Designing a minibinder for general secretion pathway protein N

A surface that combines a strand edge with nonpolar side chains poses two chemical problems. Backbone groups need hydrogen-bond partners to replace water, while hydrocarbon surfaces need a complementary shape. The target here, general secretion pathway protein N, presents both to an 80-residue minibinder. All structures and binding effects described are computed, not measured.

Target sequence: MALEITHPWLQGPLRARVGWRGLSLPAQSLRVPASVLPALGAPWNTLAPEGMLESSWQALRLGGPLPTGPIADLRWRNAGTALTSVAPVGTYLLRVQGTGKPGAALALSTESGVLAVSGQGNVTARGVNFEGQATFAASATDAQRAALDGLMSTLGRRSNDTVLFGTGK

Starting binder: SSPAYIEKIIELVKARDNGDPEAAKEAYEEISKMKGPKRLNIKSDKYMPALIILFIKYIFNPDKRDEILDEILKILIKAQ

Folding the sequences together gives this model.
């Protein structure tokens, strides 16, 4: 059974198919306000996220195994939060890759901004295991560093200009 | 036409919820015989944000993927 889903956030109509084994999605892209993230719960519901989420994904069958290799990109463009007056803080990219198992590998990187964020992890049946760090970019001014100080202290375990964050921190 | 089509999609979702692949296949085969694809125009309302959140949750929760897929299908029915 074919469905055609249209919405201003989709880059063109999404032609999905409903089958007895699941939902087939073609490769597609979307752009959505980051203000949808609080519905995921903590910590997103306390951050008041700002900016745009952009995502592109490979053809997928929900209800089947994830493909090996690249699955999706999740970009947080012009990211912001109520925890700082710095706007934007940066633009960040999460790459999601299939591992040939039910889980996925995660890689977080910075495309631009005054806060350099990176990390890696994996998704398993037991949950998400992720380790990352945040530090001031060389381009960050003293005023921006001061305005980001509170956010840095909230993100995780801080040592000077670097914060370590993640699951189990 | 529309009620019968939605009723078969509900049967598909129920068969998946019950872990009954043969009932799900049977419901799909009946849906496939019905005329015309359904067009879902999901505007800026609660349905599109909910679908996006469920898609994110689907990727990050391998142990709950069947449950989350069933929620996605239920919302697609509600968005008719």
């Amino acid at each position: 059974m074919a469905l055609e889903i249209t919405h201003p956030w989709l880059q063109g109509p999404l032609r999905a198919r409903v089958g007895w084994r699941g939902l087939s999605l073609p490769a597609q892209s979307l752009r959505v306000p980051a203000s949808v993230l609080p519905a995921l719960g903590a910590p997103w519901n306390t951050l008041a996220p700002e900016g745009m989420l952009e995502s592109s994904w490979q053809a997928l069958r929900l209800g089947g195994p994830l493909p090996t290799g690249p699955i999706a990109d999740l970009r947080w463009r012009n990211a912001g939060t109520a925890l700082t007056s710095v706007a934007p803080v940066g633009t960040y990219l999460l790459r999601v890759q299939g591992t040939g198992k039910p889980g996925a590998a995660l890689a977080l990187s910075t495309e631009s901004g005054v806060l350099a964020v990176s990390g890696q992890g994996n998704v398993t049946a037991r949950g998400v295991n992720f380790e990352g760090q945040a530090t001031f970019a060389a381009s960050a001014t003293d005023a921006q560093r001061a305005a980001l100080d509170g956010l840095m202290s909230t993100l995780g375990r801080r040592s000077n200009d670097t914060v370590l964050f993640g699951t189990g921190k | 036409s529309s009620p019968a089509y939605i009723e078969k999609i509900i049967e598909l979702v129920k068969a998946r919820d019950n872990g009954d692949p043969e009932a799900a296949k049977e419901a799909y085969e009946e849906i496939s015989k019905m005329k015309g694809p359904k067009r879902l125009n999901i505007k800026s309302d609660k349905y599109m944000p909910a679908l996006i959140i469920l898609f994110i949750k689907y990727i990050f929760n391998p142990d709950k993927r069947d449950e989350i897929l069933d929620e996605i299908l239920k919302i697609l029915i509600k968005a008719q």

The binder pairs its short strand with the target's Ala2 to Thr6 and lays its third helix across a largely nonpolar surface. Each mutant is made from, and compared with, the working design, the best so far. Target residues are always identified as such; all others belong to the binder.

The first mutant is P37T+K38H+M48F. On the strand, Pro37 has no lasting contact and Lys38 bonds backbone to backbone with target Ala2; in the third helix, Met48 rests on target His7, Trp9 and Leu10. The mutant is predicted to underperform the starting design and is dropped. Thr37 and His38 reach target Glu4 and Phe48 keeps methionine's partners, but Tyr58 trades its hydrogen bond to target Gly63 for one to target Leu23. These mixed changes identify no cause.

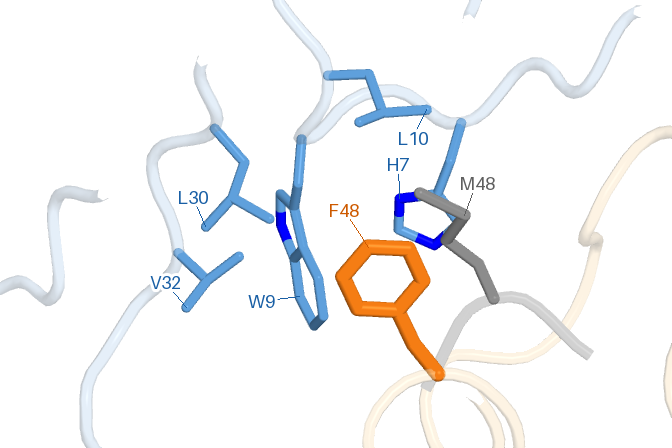
M48F beside target His7, Trp9 and Leu10, with the old side chain gray, the new one orange and target residues blue. The close-ups each come from a single predicted structure, whose polar contacts are dashed; the text goes by what most predictions agree on, which may be fewer bonds.

In N41S+K43E, strand residue Asn41 starts hydrogen-bonded to target Thr6, while loop residue Lys43 grazes target His7. This variant is expected to bind about as well and is not kept. Ser41 only brushes target Glu4, and Glu43 has no stable partner. The lost bond may matter little, or be offset by a new backbone bond from Leu40 to target Ala2.

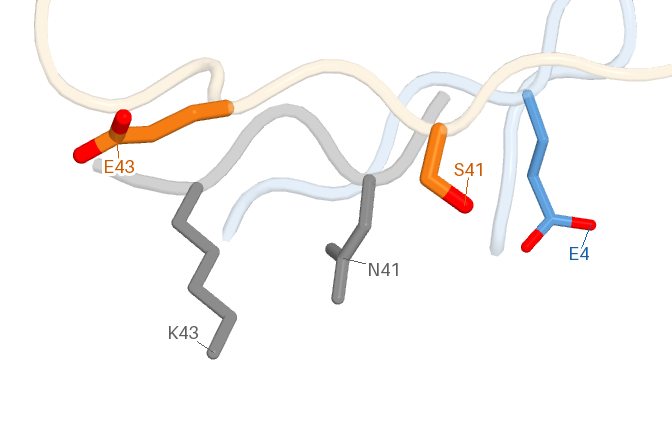
N41S+K43E near target Glu4, with the old binder laid onto the new pose.

P37T+L40I+M48F repeats two earlier mutations and alters Leu40, a strand residue lying against target Leu3 and paired with target Glu4. With these changes the binder is predicted to hold more tightly, and it becomes the working design. The pose shifts, and the Ile40 backbone bonds to both Glu4 and Thr6 of the target. Beta-branched isoleucine favors strands and may improve the pairing, although this mutant also differs from the first in retaining Lys38.

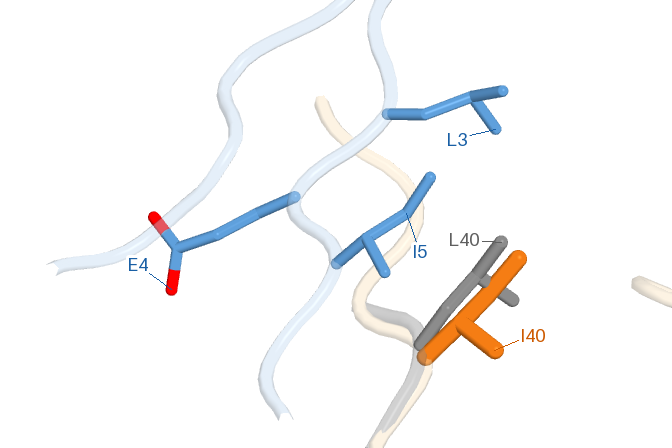
L40I beside target Leu3, Glu4 and Ile5.

K35G+N61F changes two loop residues, neither in regular contact with the target. The predicted outcome is a large gain of affinity, and both mutations are carried forward. Gly35 still has no partner, but Phe61 settles on target Ala125, and Ile9 and Arg16 now reach target Val18 and Trp20, respectively. The ring plausibly buries more nonpolar surface, while glycine may relax the turn into the strand; their contributions cannot be separated.

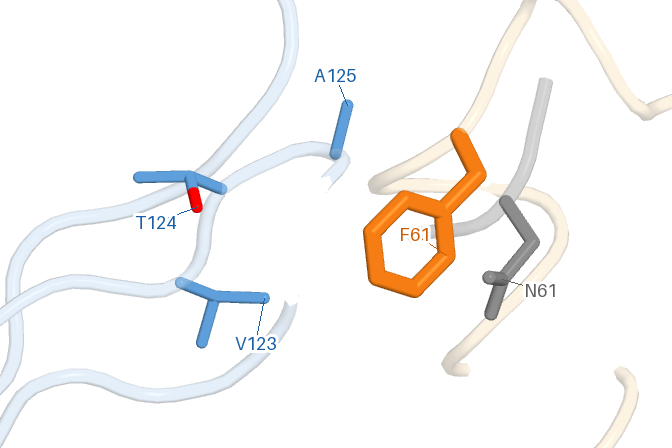
N61F beside target Val123, Thr124 and Ala125.

Next comes P49K+F60N+R65E. In the third helix, Pro49 meets target Trp9 and Phe60 covers target Val96, Gly103, Ala104 and Val123; in the fourth, Arg65 skims target Gly64 and Leu66. The mutant falls short of the working design in predicted binding. Lys49 scarcely reaches target Ala39, Glu65 meets target Gly63, and Asn60 disengages. A small amide is probably a poor substitute for a ring on this nonpolar patch.

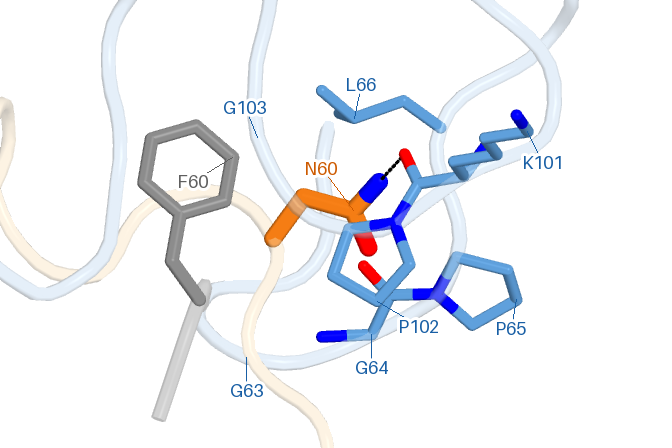
F60N near target Leu66, Pro102 and Gly103, with the old binder laid onto the new pose.

Y5L+D17A+G36N alters two marginal contacts in the first helix, Tyr5 with target Met1 and Ala2 and Asp17 with target Gly63, plus loop residue Gly36, whose backbone bonds to target Ala2. The variant is computed to bind far worse. Leu5 and Ala17 make no sustained contact, and Asn36 loses the backbone bond. A disturbed entry into the strand may contribute, as may the lost packing of Ile9, Arg16 and Tyr28.

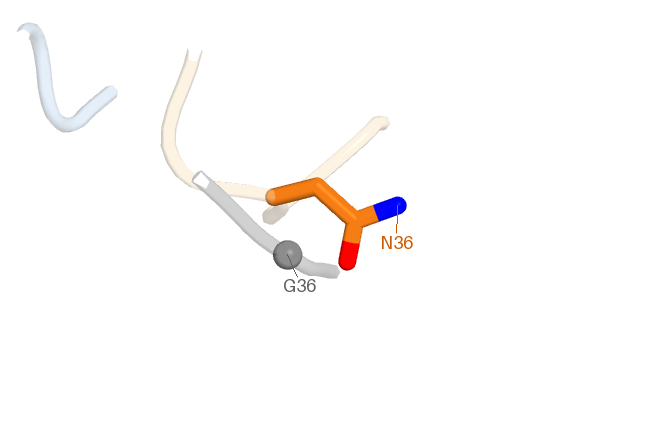
G36N, with no target residue close enough to be drawn.

In K38H+R39K+Y58F, Lys38 initially pairs with the target strand and Arg39 forms a salt bridge with target Glu4. Tyr58, in the third helix, touches target Leu62 and hydrogen-bonds to the backbone of target Gly63. Once mutated, the binder is expected to hold more loosely. His38 preserves the pairing, but Lys39 loses the salt bridge and Phe58 the hydrogen bond. Added packing on target Gly22 and Leu23 apparently fails to compensate.

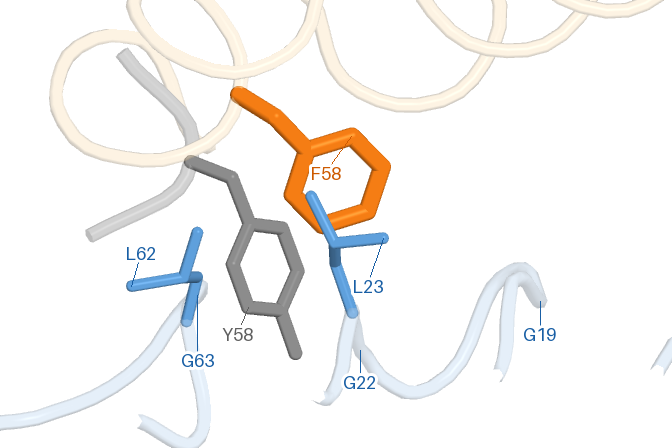
Y58F among target Gly22, Leu23, Leu62 and Gly63.

R16L+P49L+F55M involves the first and third helices. Arg16 bonds to the backbone of target Trp20 and lies along target Trp20, Arg21 and Gly63; Pro49 touches target Trp9, and Phe55 just reaches target Leu14 and Leu62. The prediction is a gain of affinity, making this the working design. Leu16 stays on target Trp20, Leu49 finds target Val36, and Met55 fits against target Leu14. Adaptable aliphatic chains seem to suit these surfaces well enough to outweigh a lost hydrogen bond.

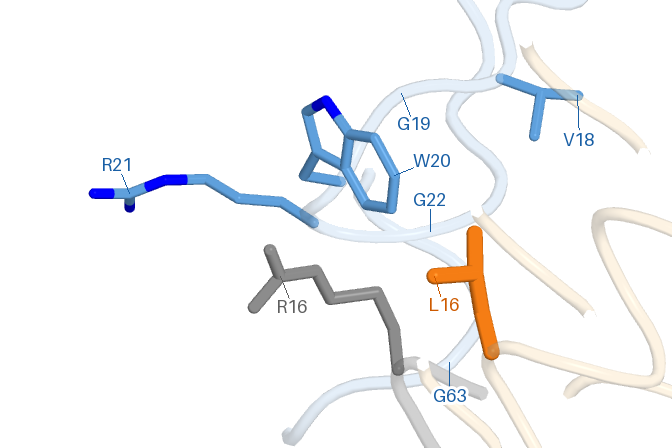
R16L beside target Trp20, Arg21 and Gly63.

D45S+F48Q+Y58Q lies wholly in the third helix. Asp45 hydrogen-bonds to target His7 and touches target Trp9, Phe48 nestles among target His7, Trp9, Leu10 and Leu30, and Tyr58 covers target Leu23 and Leu62. In predicted binding, the mutant trails the working design by a wide margin. It cannot be placed reliably on the target, so its contacts are unknown. Replacing two rings with polar amides probably sacrifices hydrophobic burial.

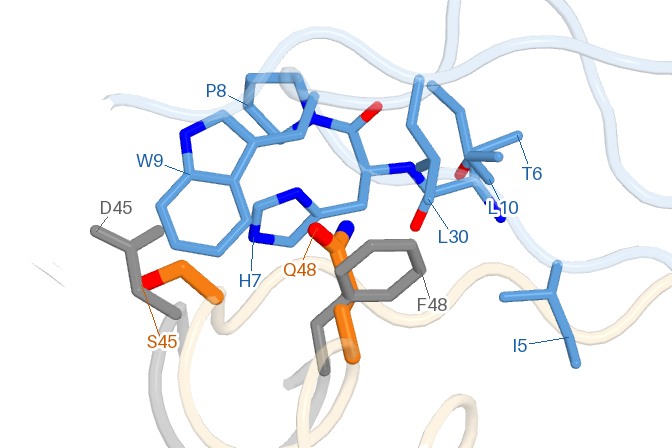
F48Q+D45S near target His7, Trp9, Leu10 and Leu30, with the mutant laid onto the earlier design's pose.

F48Y+R65I+L76F changes the same Phe48 and two residues of the fourth helix: Arg65, now bonded to the backbone of target Leu62 and Gly63, and Leu76, which grazes target Leu3 and Ile5. This variant is predicted to bind much worse, again without a trustworthy pose. A hydroxyl buried among leucines, lost arginine bonds or crowding at position 76 could each be responsible.

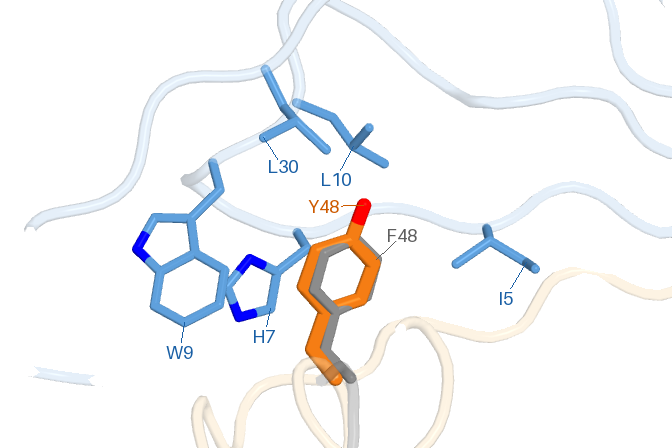
F48Y near target His7, Trp9, Leu10 and Leu30.

In K25E+N41T+I52L, Lys25 of the second helix begins at the fringe of target Trp20, Asn41 bonds to target Thr6, and Ile52 of the third helix touches target Leu30. After these substitutions the binder is expected to hold as before, and the working design stands. Each new residue retains the old contact, suggesting that similar chemistry suffices at 41 and 52 and that charge matters little at 25.

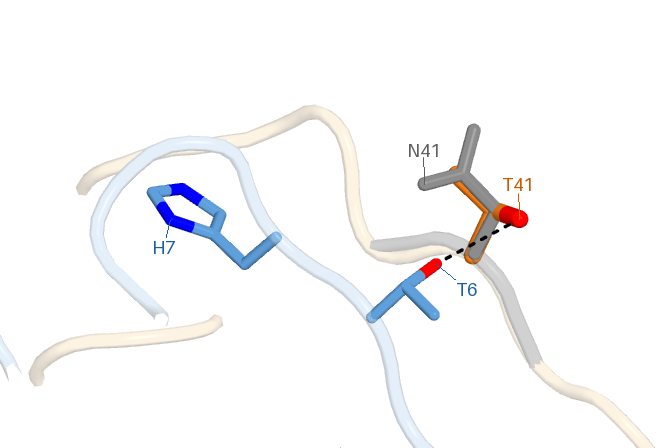
N41T beside target Thr6 and His7.

F48L+F61Y replaces the ring among target His7, Trp9, Leu10 and Leu30, and the ring on target Ala125. The computed result is a loss of affinity. Tyr61 keeps its partner, whereas Leu48 retains only target His7 and Trp9. Leucine is probably too short to fill this site, although the new hydroxyl at 61 could also carry a cost.

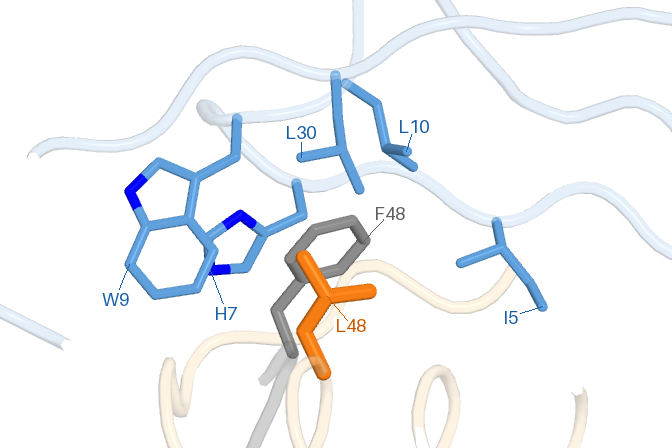
F48L near target His7, Trp9, Leu10 and Leu30.

A24V+Y28L+I53W spans the second and third helices. Ala24 brushes target Trp20, Tyr28 bridges target Met1 and Trp20, and Ile53 rests on target Leu40. The mutant is predicted to bind far less well than the working design. Leu28 meets target Val18 instead, while Val24 and Trp53 find no lasting partner. Leucine may lack the span of tyrosine, and tryptophan may be too bulky to take isoleucine's place.

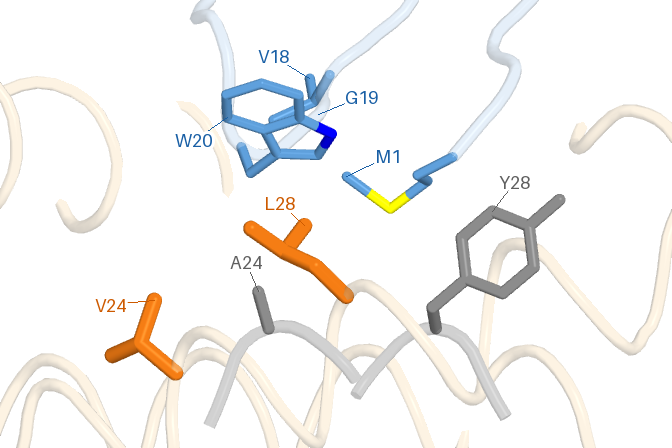
Y28L+A24V near target Met1, Val18 and Trp20.

In I9M+L16I+S44T, Ile9 of the first helix starts against target Met1, Leu3 and Val18, Leu16 against target Trp20, and loop residue Ser44 at the edge of target His7. The variant's modelled binding is about the same, and it is set aside. Met9 adds target Ala2, Ile16 moves to target Gly22, and Thr44 remains peripheral. The first helix seems to tolerate some exchange of nonpolar shapes.

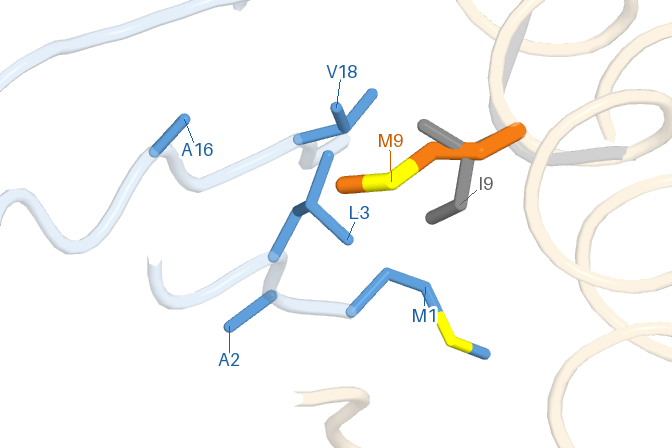
I9M among target Met1, Ala2, Leu3 and Val18.

I6M+L12R+F60T changes Ile6, which skims target Leu3, and Leu12, which lies on target Val18, both in the first helix. It also replaces Phe60, now against target Leu66, Gly103, Ala104 and Val123. So altered, the binder is predicted to hold far more loosely. Met6 and Arg12 disengage, and Thr60 only grazes target Val123 and Thr124. As with Asn60, a small polar residue probably leaves the patch uncovered, and a charge at 12 may add to the cost.

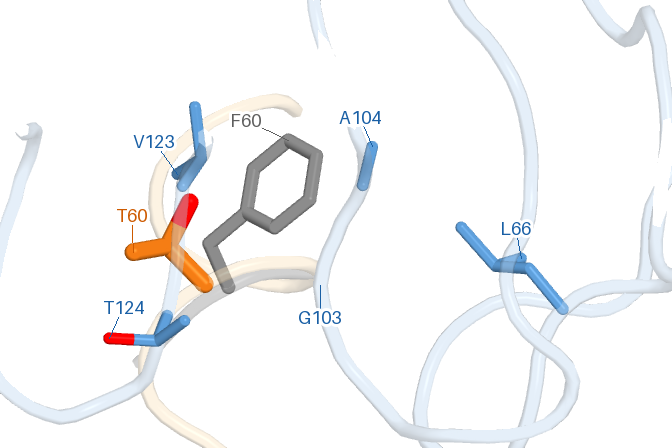
F60T near target Leu66, Gly103, Ala104 and Val123.

I31L+I42R alters Ile31, which meets target Met1 from the second helix, and Ile42, just past the strand, which contacts target Ile5 and His7 and pairs with target Thr6. The predicted outcome is a large loss of affinity. Leu31 keeps its contact and Arg42 its backbone bond, but both Arg42 and Leu51 lose target Ile5. A charged group beside that hydrocarbon side chain is the likelier cause.

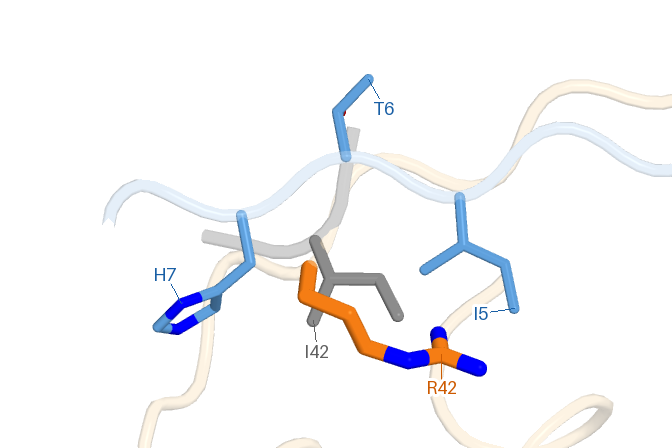
I42R beside target Ile5, Thr6 and His7.

In I6V+G36Q+L76E, Ile6 and Leu76 initially brush target Leu3, the latter also target Ile5, while Gly36 bonds to target Ala2. The mutant underperforms the working design in computed binding. Gln36 keeps the backbone bond, and Val6 and Glu76 lose their light contacts. These small changes explain little, though a stiffer loop or a charge near nonpolar residues might contribute.

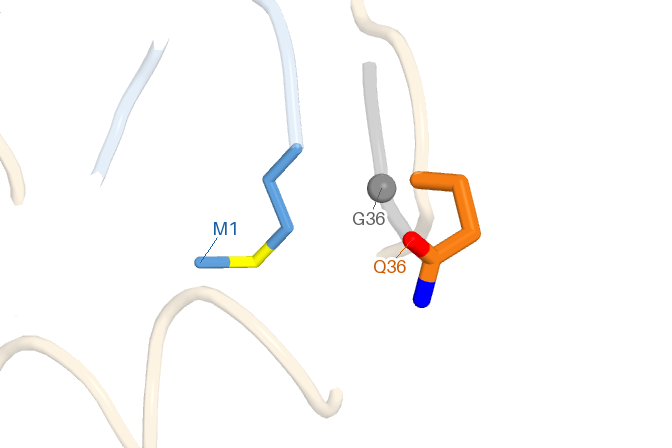
G36Q near target Met1.

The best design overall therefore carries R16L+K35G+P37T+L40I+M48F+P49L+F55M+N61F. It is predicted to bind far better than the starting binder, and its interface is modelled with confidence.

Final binder: SSPAYIEKIIELVKALDNGDPEAAKEAYEEISKMGGTKRINIKSDKYFLALIILMIKYIFFPDKRDEILDEILKILIKAQ

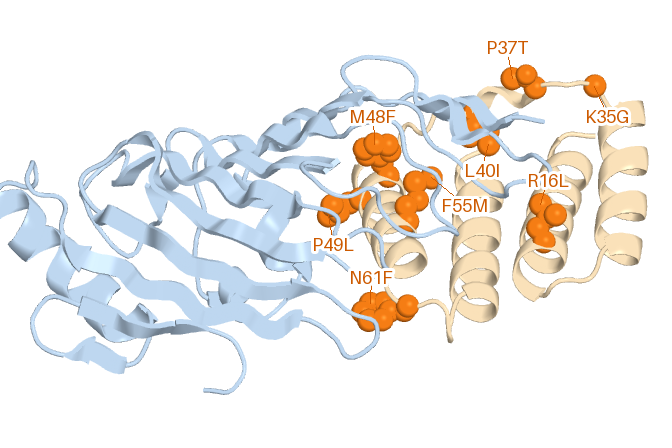
The final complex, with the target pale blue, the binder pale orange and side chains that differ from the start as orange spheres.

The predictions favor a binder that pairs its backbone, from Gly36 to Ile42, with target Ala2, Glu4 and Thr6, then covers the surrounding nonpolar surface. Because the mutations come in groups, individual preferences remain inferences. The favored pattern has a beta-branched residue at 40, a hydrophobic one at 42 for target Ile5, and glycines leading into the strand. Phenylalanine suits position 48 against target Trp9, Leu10 and Leu30, position 60 against target Ala104 and Val123, and position 61 against target Ala125. Aliphatic chains at 9, 12, 16, 49, 53 and 55 and tyrosines at 28 and 58 extend the cover, while Arg39, Asp45 and Arg65 supply polar links.

Conservative changes appear tolerated at 9, 16, 41, 44 and 52, as does charge reversal at the peripheral positions 25 and 43. The predictions disfavor designs that put smaller or more polar residues at 48 or 60, charges at 12, 42 or 76, or a bulky ring at 53, and those that give up Gly36 or the tyrosines at 28 and 58.